Designing a minibinder against a Chitinophagaceae DUF3347 protein

The target was a DUF3347 domain-containing protein from Chitinophagaceae, and the sequence used may represent just one domain of it. The site consisted mostly of loops near the target's C-terminus, together with a short strand much earlier in its chain.

Target sequence: MKQLFPGLLIALSIILYSCGENASTAKKEQSSAEQAAPEEATEVKQVKASFTNVDANAMAYIKKITDNYLQIKNALTAGKATDAGDAAKNMGEAIKGFDKSLLSADQKKAYDVQEAGLKENAEHIANSTNDIEHQRERFSNMSEGMYALVKAFGGGKTLYHDHCPMAKDGKGAMWLSETKEIKNPYFGTKMMECGSVEEEIQ

Starting binder, 85 residues: DPDLERQRKENYPNLYKALMRFLDRLAKAKGKESDDLEVKVISFRPYRVQVSSGILLVLVAEFEIDGVRYAAIVVGEEVTIFEVQ

Predicted structure:
Amino acid sequence: MKQLFPGLLIALSIILYSCGENASTAKKEQSSAEQAAPEEATEVKQVKASFTNVDANAMAYIKKITDNYLQIKNALTAGKATDAGDAAKNMGEAIKGFDKSLLSADQKKAYDVQEAGLKENAEHIANSTNDIEHQRERFSNMSEGMYALVKAFGGGKTLYHDHCPMAKDGKGAMWLSETKEIKNPYFGTKMMECGSVEEEIQ
Amino acid sequence: DPDLERQRKENYPNLYKALMRFLDRLAKAKGKESDDLEVKVISFRPYRVQVSSGILLVLVAEFEIDGVRYAAIVVGEEVTIFEVQ
């Protein structure tokens, strides 16, 4: 795809000259850029859950956990800390109510790896309705645990793995979503469209 | 490519730091706090640029801050932010 700004190469040359205080940088500035090419967008990877024989009632519990996670996401996107807390309380109740006897030994082991972190982060989100930024920090950790959970079991519905490279001071953060439309839970309305879909998880 | 991935991972923290400093200066000039500015990300467009020392990953980012369009050009630690007409 061609550049949208005909002056990009000129601006790049000016920037390199202006910033050439480093000897290594100065060496790079001795040659003109030969050709700028857009970095190709990464294709959305298709991912299937690792376990294919999960009890239907167990999947119903996992879907309930997933649906409450998505409600937290949507509340944080909208900047509604009280709603995020309420959804997190419901998520914690869904985790507490999960009948793990429905899982095989291997399935229970995979679930148990994530359970404590999910429960702890849900409690912190539920108890932080006066601090949406703390809720968003906890939501980032929760999203990593949910990702591992849904990679193993599926989420009971199609999910998307999204990533925003500017979140967490430019370190990046991920979340899961129910649609491909990017609605960022870490920035909300300030940077609603920051992100891209990396995976589709069945 | 590990080198392009390393450059990609370095460009975003550098952009973030430069953007935060820019927002502080902009807010001060307007008599506001930086948290009061509305920042919208329009795009992140990475470009590969062939130079004599290899491939540089140049990040071009576009923002709207309180309704005014800005662009940032990022190459490693070198970040330039300017208003777009």
């Amino acid at each position: 795809m061609k550049q949208l700004f005909p002056g990009l190469l000129i601006a790049l040359s000016i920037i390199l000259y202006s910033c050439g205080e480093n000897a290594s940088t100065a060496k790079k500035e001795q040659s003109s850029a030969e050709q700028a090419a857009p970095e190709e967008a990464t294709e959305v990877k298709q991912v299937k859950a690792s376990f294919t024989n999960v009890d239907a009632n167990a999947m119903a519990y996992i879907k309930k956990i997933t649906d409450n996670y998505l409600q937290i996401k949507n509340a944080l996107t909208a900047g509604k800390a009280t709603d995020a807390g309420d959804a997190a309380k419901n998520m914690g109740e869904a985790i507490k109510g999960f009948d793990k006897s429905l899982l095989s030994a291997d399935q229970k082991k995979a679930y148990d790896v994530q359970e404590a972190g999910l429960k702890e982060n849900a409690e912190h989100i539920a108890n932080s309705t006066n601090d949406i930024e703390h809720q968003r920090e906890r939501f980032s950790n929760m999203s990593e645990g949910m990702y591992a959970l849904v990679k193993a079991f599926g989420g009971g519905k199609t999910l998307y793995h999204d990533h925003c490279p500017m979140a967490k001071d430019g370190k990046g953060a991920m979340w899961l979503s129910e649609t491909k439309e990017i609605k960022n839970p870490y920035f909300g309305t300030k940077m609603m469209e920051c992100g891209s879909v990396e995976e589709e998880i069945q | 490519d590990p080198d392009l991935e390393r450059q990609r991972k370095e460009n975003y923290p550098n952009l973030y730091k430069a953007l935060m400093r820019f927002l502080d200066r902009l807010a001060k000039a307007k008599g506001k706090e930086s948290d009061d500015l509305e920042v919208k990300v329009i795009s992140f467009r990475p470009y590969r640029v062939q130079v004599s020392s290899g491939i540089l990953l140049v990040l071009v980012a576009e923002f709207e801050i309180d309704g005014v369009r800005y662009a940032a050009i990022v190459v490693g630690e070198e970040v330039t932010i300017f208003e777009v007409q």

Nothing was measured at the bench; all the structures and effects on binding were computed.

In the starting model, the binder's first helix laid Y12, P13, L15 and Y16 against a target loop bearing P165, M166, D169 and G170, while binder R8 formed a salt bridge with target E39. The binder's first strand paired, through P46 and R48, with the backbone of target E39 and A37. Binder F44 sat against target P165, M166 and C194, and binder loop residues V39 and V41 met target M191.

The first step, E38V in that binder loop, was predicted to be strongly stabilizing for binding. The glutamate had no persistent partner on the target, and the valine only grazed target T189 and K190. Its neighbours changed more: binder L37 and V39 gained backbone hydrogen bonds to target K190, and binder Y16 reached target F187. A beta-branched residue favors an extended backbone, so valine may have helped by shaping the loop for this pairing. The variant became the current lead.

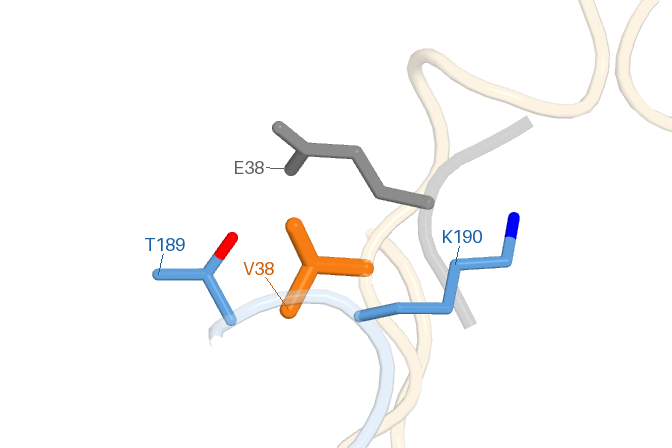
Binder E38V beside target T189 and K190, with the old side chain in gray, the new one in orange and target residues in blue. Only one of the repeated predictions is pictured each time, with dashes for its possible hydrogen bonds; some don't hold up in repeat predictions, and the text doesn't count them.

With Y12M, in the first helix, predicted affinity was severely compromised relative to that lead. The tyrosine had rested on target P165 and G170, and methionine kept both and added M166. Although binder D35 gained a salt bridge to target K190, the hydrogen bonds from binder Y16 to target D169 and from binder L37 to target K190 disappeared, and binder F44 left target C194. A flexible chain probably could not seat the helix as the flat ring had, and the tyrosine stayed.

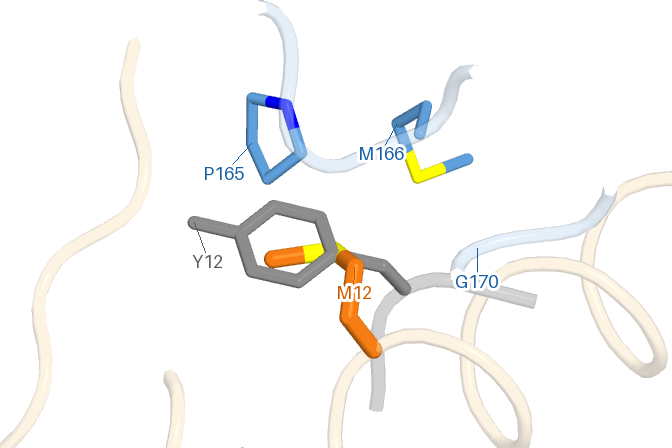
Binder Y12M with target P165, M166 and G170.

Next, V39F in the binder loop sharply lowered modelled binding and was dropped. Phenylalanine lay against target K190 and M191, but without the valine's main-chain hydrogen bond to K190. The pose shifted, bringing binder V51 to target E29, and binder S34 and L37 also lost their backbone bonds to K190. The ring seems to have been too bulky to let the two backbones meet.

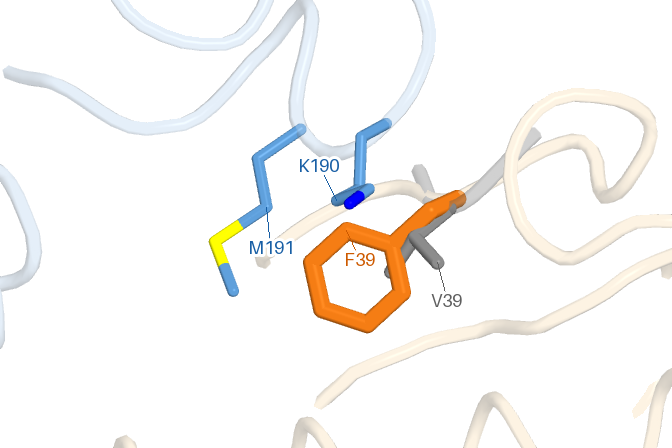
Binder V39F with target K190 and M191.

For binding to the target, Y12H was predicted to be very harmful, and it too was rejected. Where tyrosine had covered target P165 and G170, the histidine variant could not be placed reliably, so there were no new contacts to interpret. Taken with the methionine result, this suggested that the position needs tyrosine's broad ring or its hydroxyl, and that a smaller, more polar ring will not do.

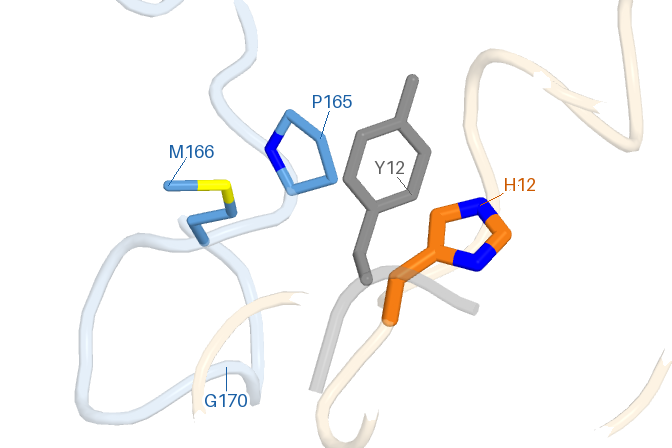
Binder Y12H with target P165, M166 and G170.

The computed verdict on S52D was neutral for binding, leaving the current lead unchanged. This loop serine had no lasting contact with the target, and aspartate merely brushed target S31. The new charge apparently found nothing useful to pair with.

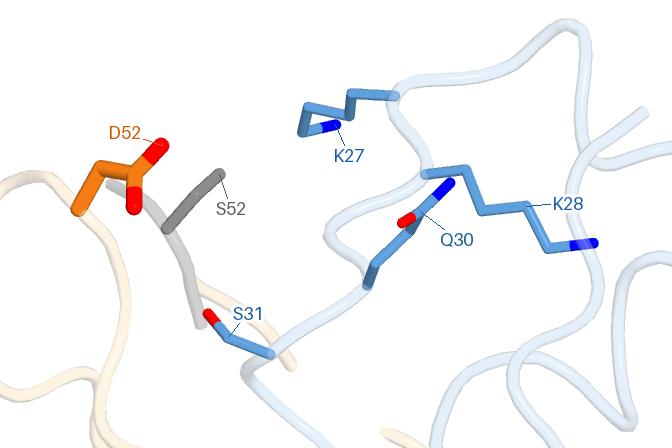
Binder S52D with target K27, K28, Q30 and S31.

Predicted affinity was essentially unaltered by R45L, in the first strand, and it was not kept. The arginine had just reached target Q3, whereas leucine had no regular partner. Elsewhere, binder F82 met target A11 and binder Q50 left target Q35. The arginine's charge appeared to contribute little.

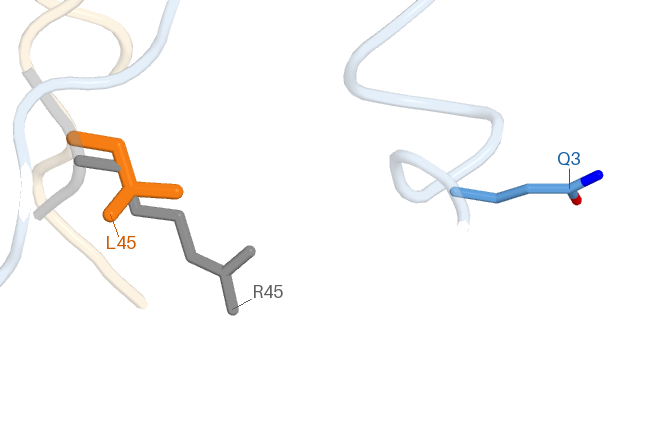
Binder R45L with target Q3.

Further along that strand, V49F kept modelled binding steady and was also set aside. Phenylalanine retained the valine's contact with target A36 and extended to target L12, but the pose moved and binder Q50 parted from target Q35. The extra hydrophobic surface brought no evident net benefit.

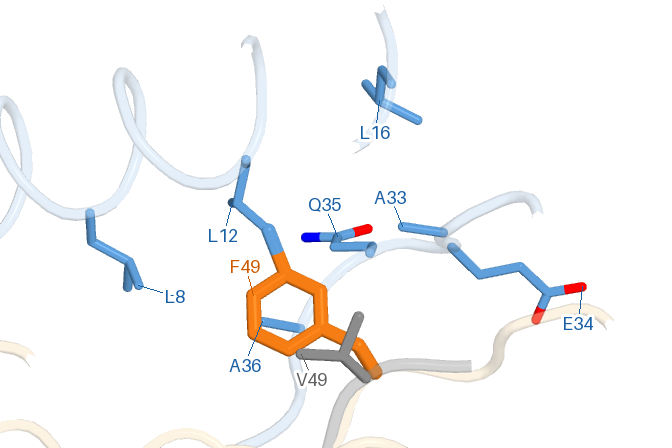
Binder V49F with target L8, L12, L16 and A33 through A36.

In the first helix, R8G was harmful to predicted binding, so the arginine stayed. Glycine removed the salt bridge to target E39, and in the shifted pose binder R48 lost its own salt bridge and packing with that glutamate, while binder V41 came off target M191. Lost charge pairing is the likeliest cause, although glycine may also have loosened the helix.

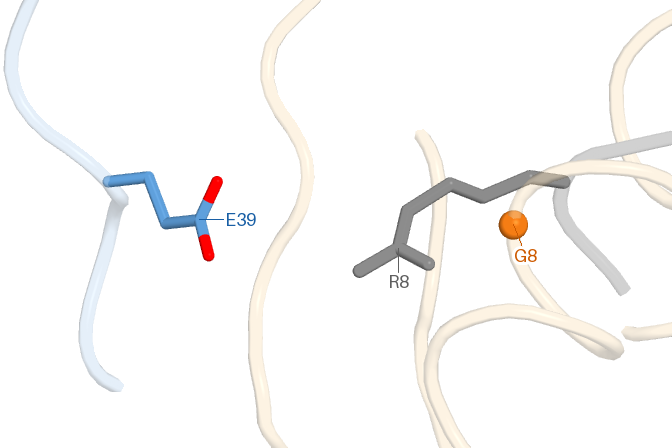
Binder R8G with target E39.

Q50N, in the first strand, was computed to be neutral for binding and was not carried forward. The glutamine had leaned on target Q35, and asparagine, a methylene shorter, hardly reached it. That contact seemed to be dispensable.

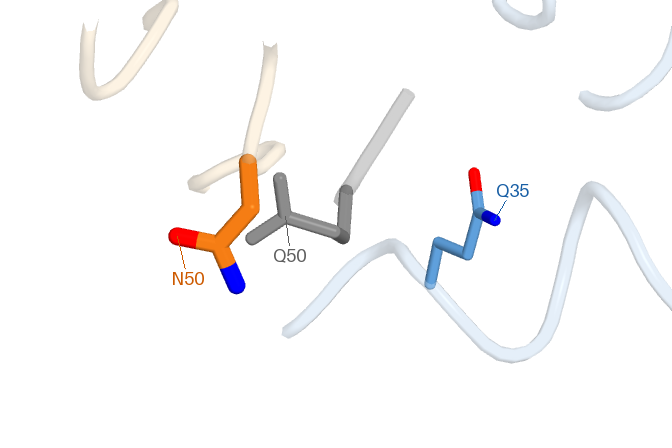
Binder Q50N with target Q35.

Expected affinity was badly compromised by I73Y, in the third strand, and the substitution was discarded. Isoleucine had touched A11 and I15 in the target's hydrophobic N-terminal segment. Tyrosine kept these, added target L8 and L12, and hydrogen bonded to the L8 backbone, while binder Y47 gained target A36 and binder Q50 lost target Q35. These richer contacts do not explain the result; perhaps the larger side chain strained the binder's own sheet.

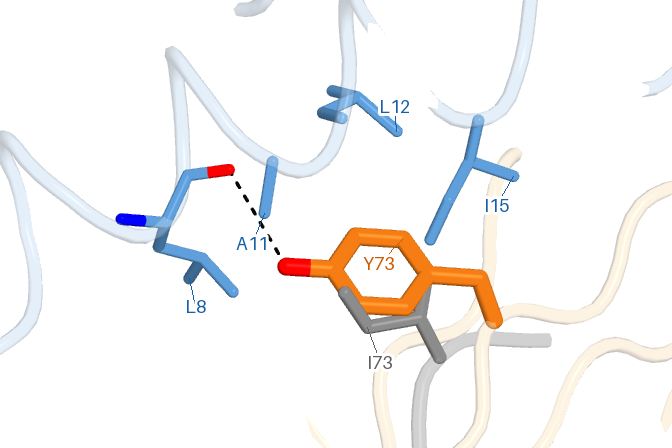
Binder I73Y with target L8, A11, L12 and I15.

Back in the binder loop, V41R raised predicted binding. Valine had sat against target M191 and C194, whereas arginine made a backbone hydrogen bond to target E193. The neighbouring binder I42 took over M191 and C194, and binder L19 reached target M166, though binder Q50 lost target Q35. The loop thus appeared to gain a polar link while keeping the hydrophobic patch covered. A positive charge may also suit the vicinity of E193, but no salt bridge was seen. E38V+V41R became the current lead.

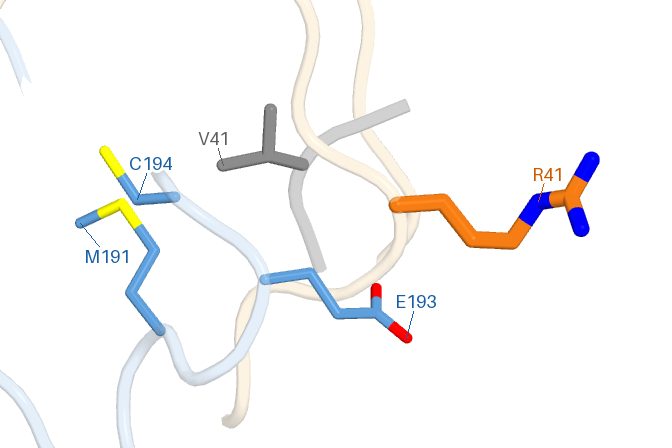
Binder V41R with target M191, E193 and C194.

Against this lead, L19V in the first helix was inconsequential for modelled binding and was not adopted. Both leucine and valine touched target M166, so the smaller aliphatic group apparently sufficed.

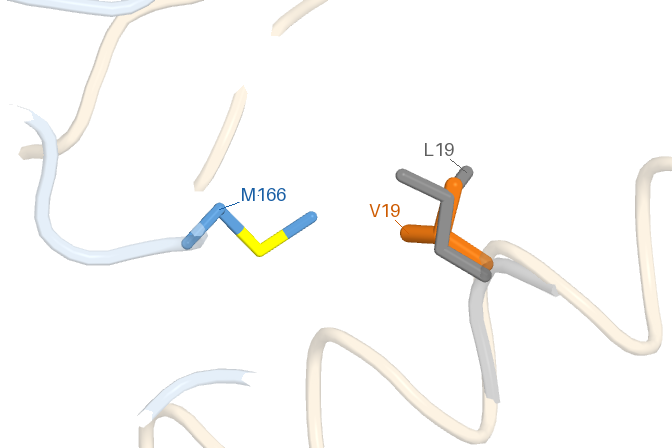
Binder L19V with target M166, the old binder superposed on the new pose.

The prediction for Y16F, on the same helix, was neutral for binding. Phenylalanine preserved the ring's contacts with target M166, D169 and F187 but gave up the hydrogen bond to D169, and binder Q50 returned to target Q35. The ring therefore seemed to matter more than the hydroxyl. The current lead kept its tyrosine.

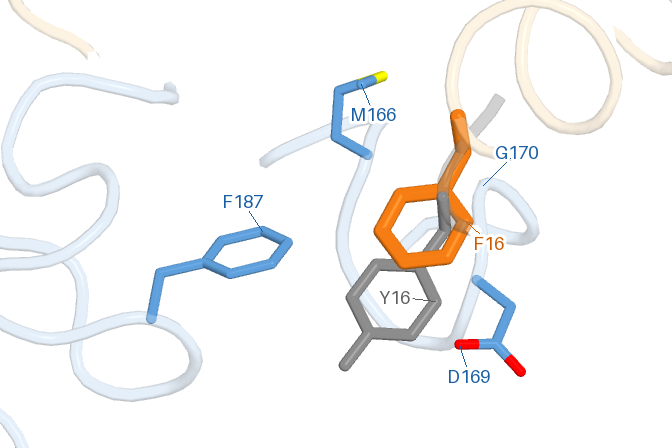
Binder Y16F with target M166, D169, G170 and F187.

Computed affinity was about the same with E78R, in the fourth strand, and it was left out. In the current lead the glutamate had no settled target contact, while arginine lay against target I15 and binder I73 picked up target L8. Tolerance of a charge reversal suggested that this position was peripheral.

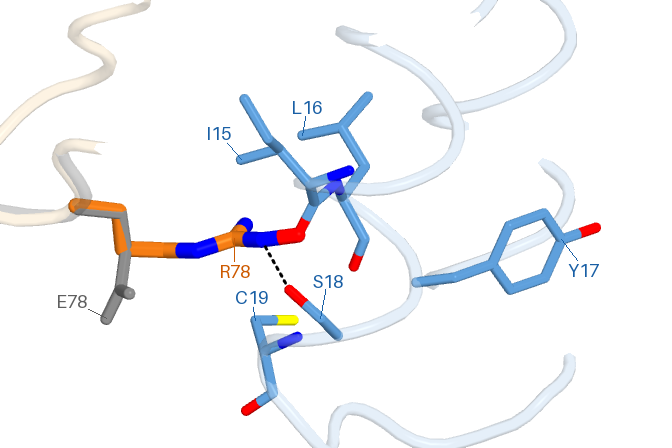
Binder E78R with target I15 through C19, the old binder superposed on the new pose.

At the next step, V75A in the third strand held predicted binding level and was not retained. Unlike the valine, alanine made steady contact with target I15, and binder I73, E78 and F82 met target L8, I15 and F5, respectively. Again, more contact with the target's N-terminal segment brought no clear reward.

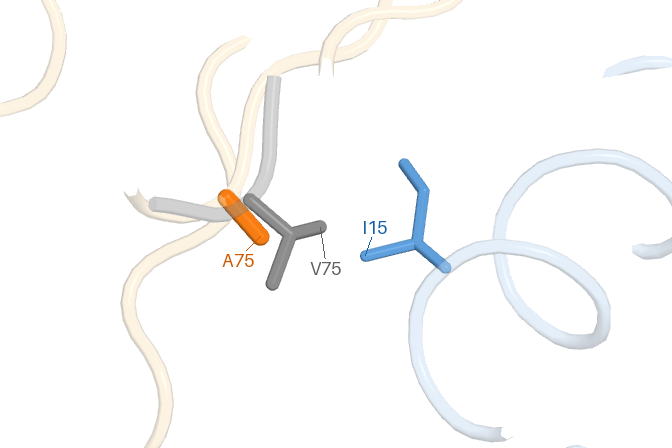
Binder V75A with target I15, the old binder superposed on the new pose.

For binding to the target, L23Y in the first helix was predicted to be harmful, and the leucine remained. Leucine had only skimmed target K190, whereas tyrosine pressed against target M191. Binder D35 gained a salt bridge to K190, but binder S34 lost its backbone hydrogen bond to it. The ring may have crowded the loop pairing in a way the salt bridge could not offset.

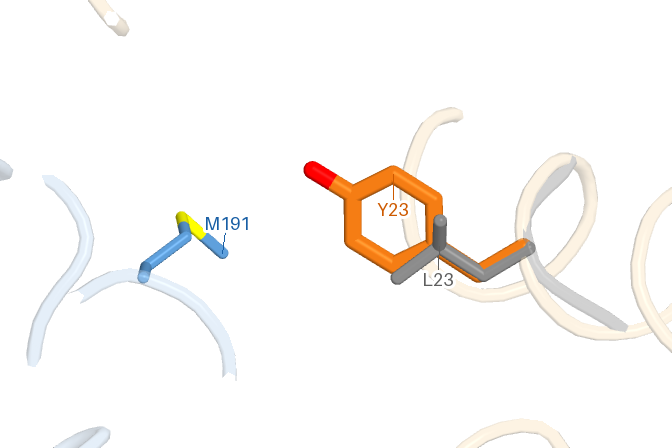
Binder L23Y with target M191, the old binder superposed on the new pose.

V39L came out neutral for binding in the model and was not taken up. Like valine, leucine kept the loop's main-chain bond to target K190 and its contact with target M191, although binder I42 lost M191. Set beside V39F, this implied that the position accepts a somewhat larger aliphatic group, provided the backbone pairing survives.

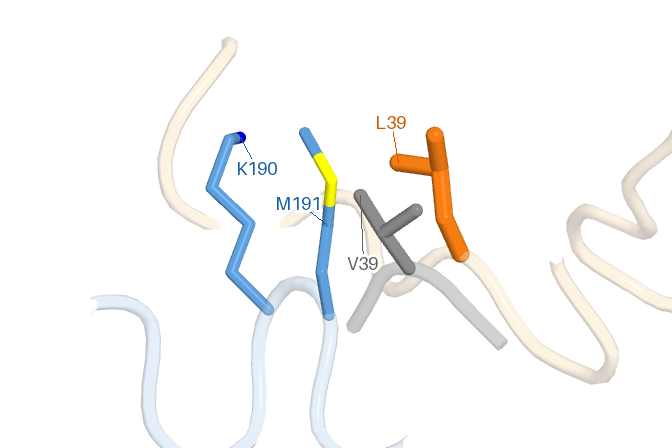
Binder V39L with target K190 and M191.

Predicted affinity was effectively unchanged by P46F, in the first strand, and the proline stayed. Both residues made the main-chain hydrogen bond with target E39 and rested against it, and binder R45 additionally met target P38. The position appeared to work chiefly through its backbone.

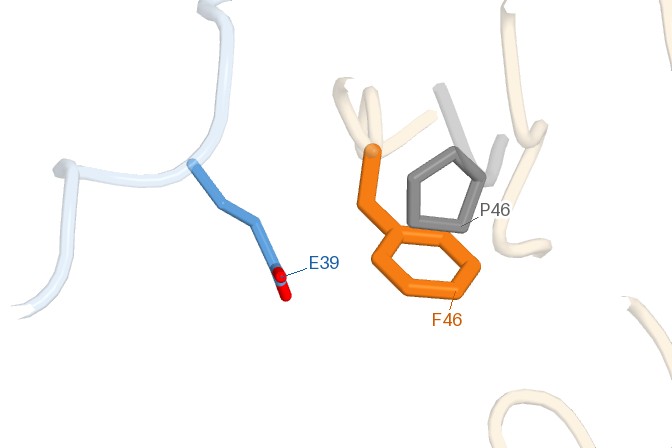
Binder P46F with target E39.

The best design overall was E38V+V41R, which was predicted to bind far better than the starting binder and had a confidently modelled interface.

Final sequence: DPDLERQRKENYPNLYKALMRFLDRLAKAKGKESDDLVVKRISFRPYRVQVSSGILLVLVAEFEIDGVRYAAIVVGEEVTIFEVQ

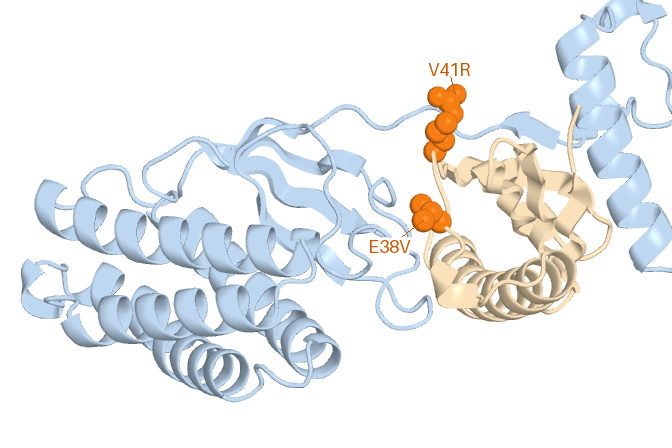
The whole final complex, with the target in pale blue, the binder in pale orange and the side chains changed by E38V+V41R as orange spheres.

The predictions favored, above all, a binder loop that hydrogen bonds closely along target K190 to C194. That meant valine at binder position 38, a modest aliphatic residue such as valine or leucine at 39, and arginine at 41, with binder I42 and F44 covering the nearby hydrophobic surface. On the binder's first helix, they favored tyrosine at 12 against target P165 and G170, either tyrosine or phenylalanine at 16, and leucine or valine at 19 against target M166. They also favored keeping binder R8, which shared target E39 with binder R48, beside a strand pairing that tolerated changes at binder positions 45, 46, 49 and 50.

The models argued against bulky aromatics at binder positions 23, 39 and 73, methionine or histidine at 12, and glycine at 8. Extra contact with the target's hydrophobic N-terminal segment offered no predicted gain, whereas both improvements came with new backbone hydrogen bonds to the target loop carrying K190 and E193.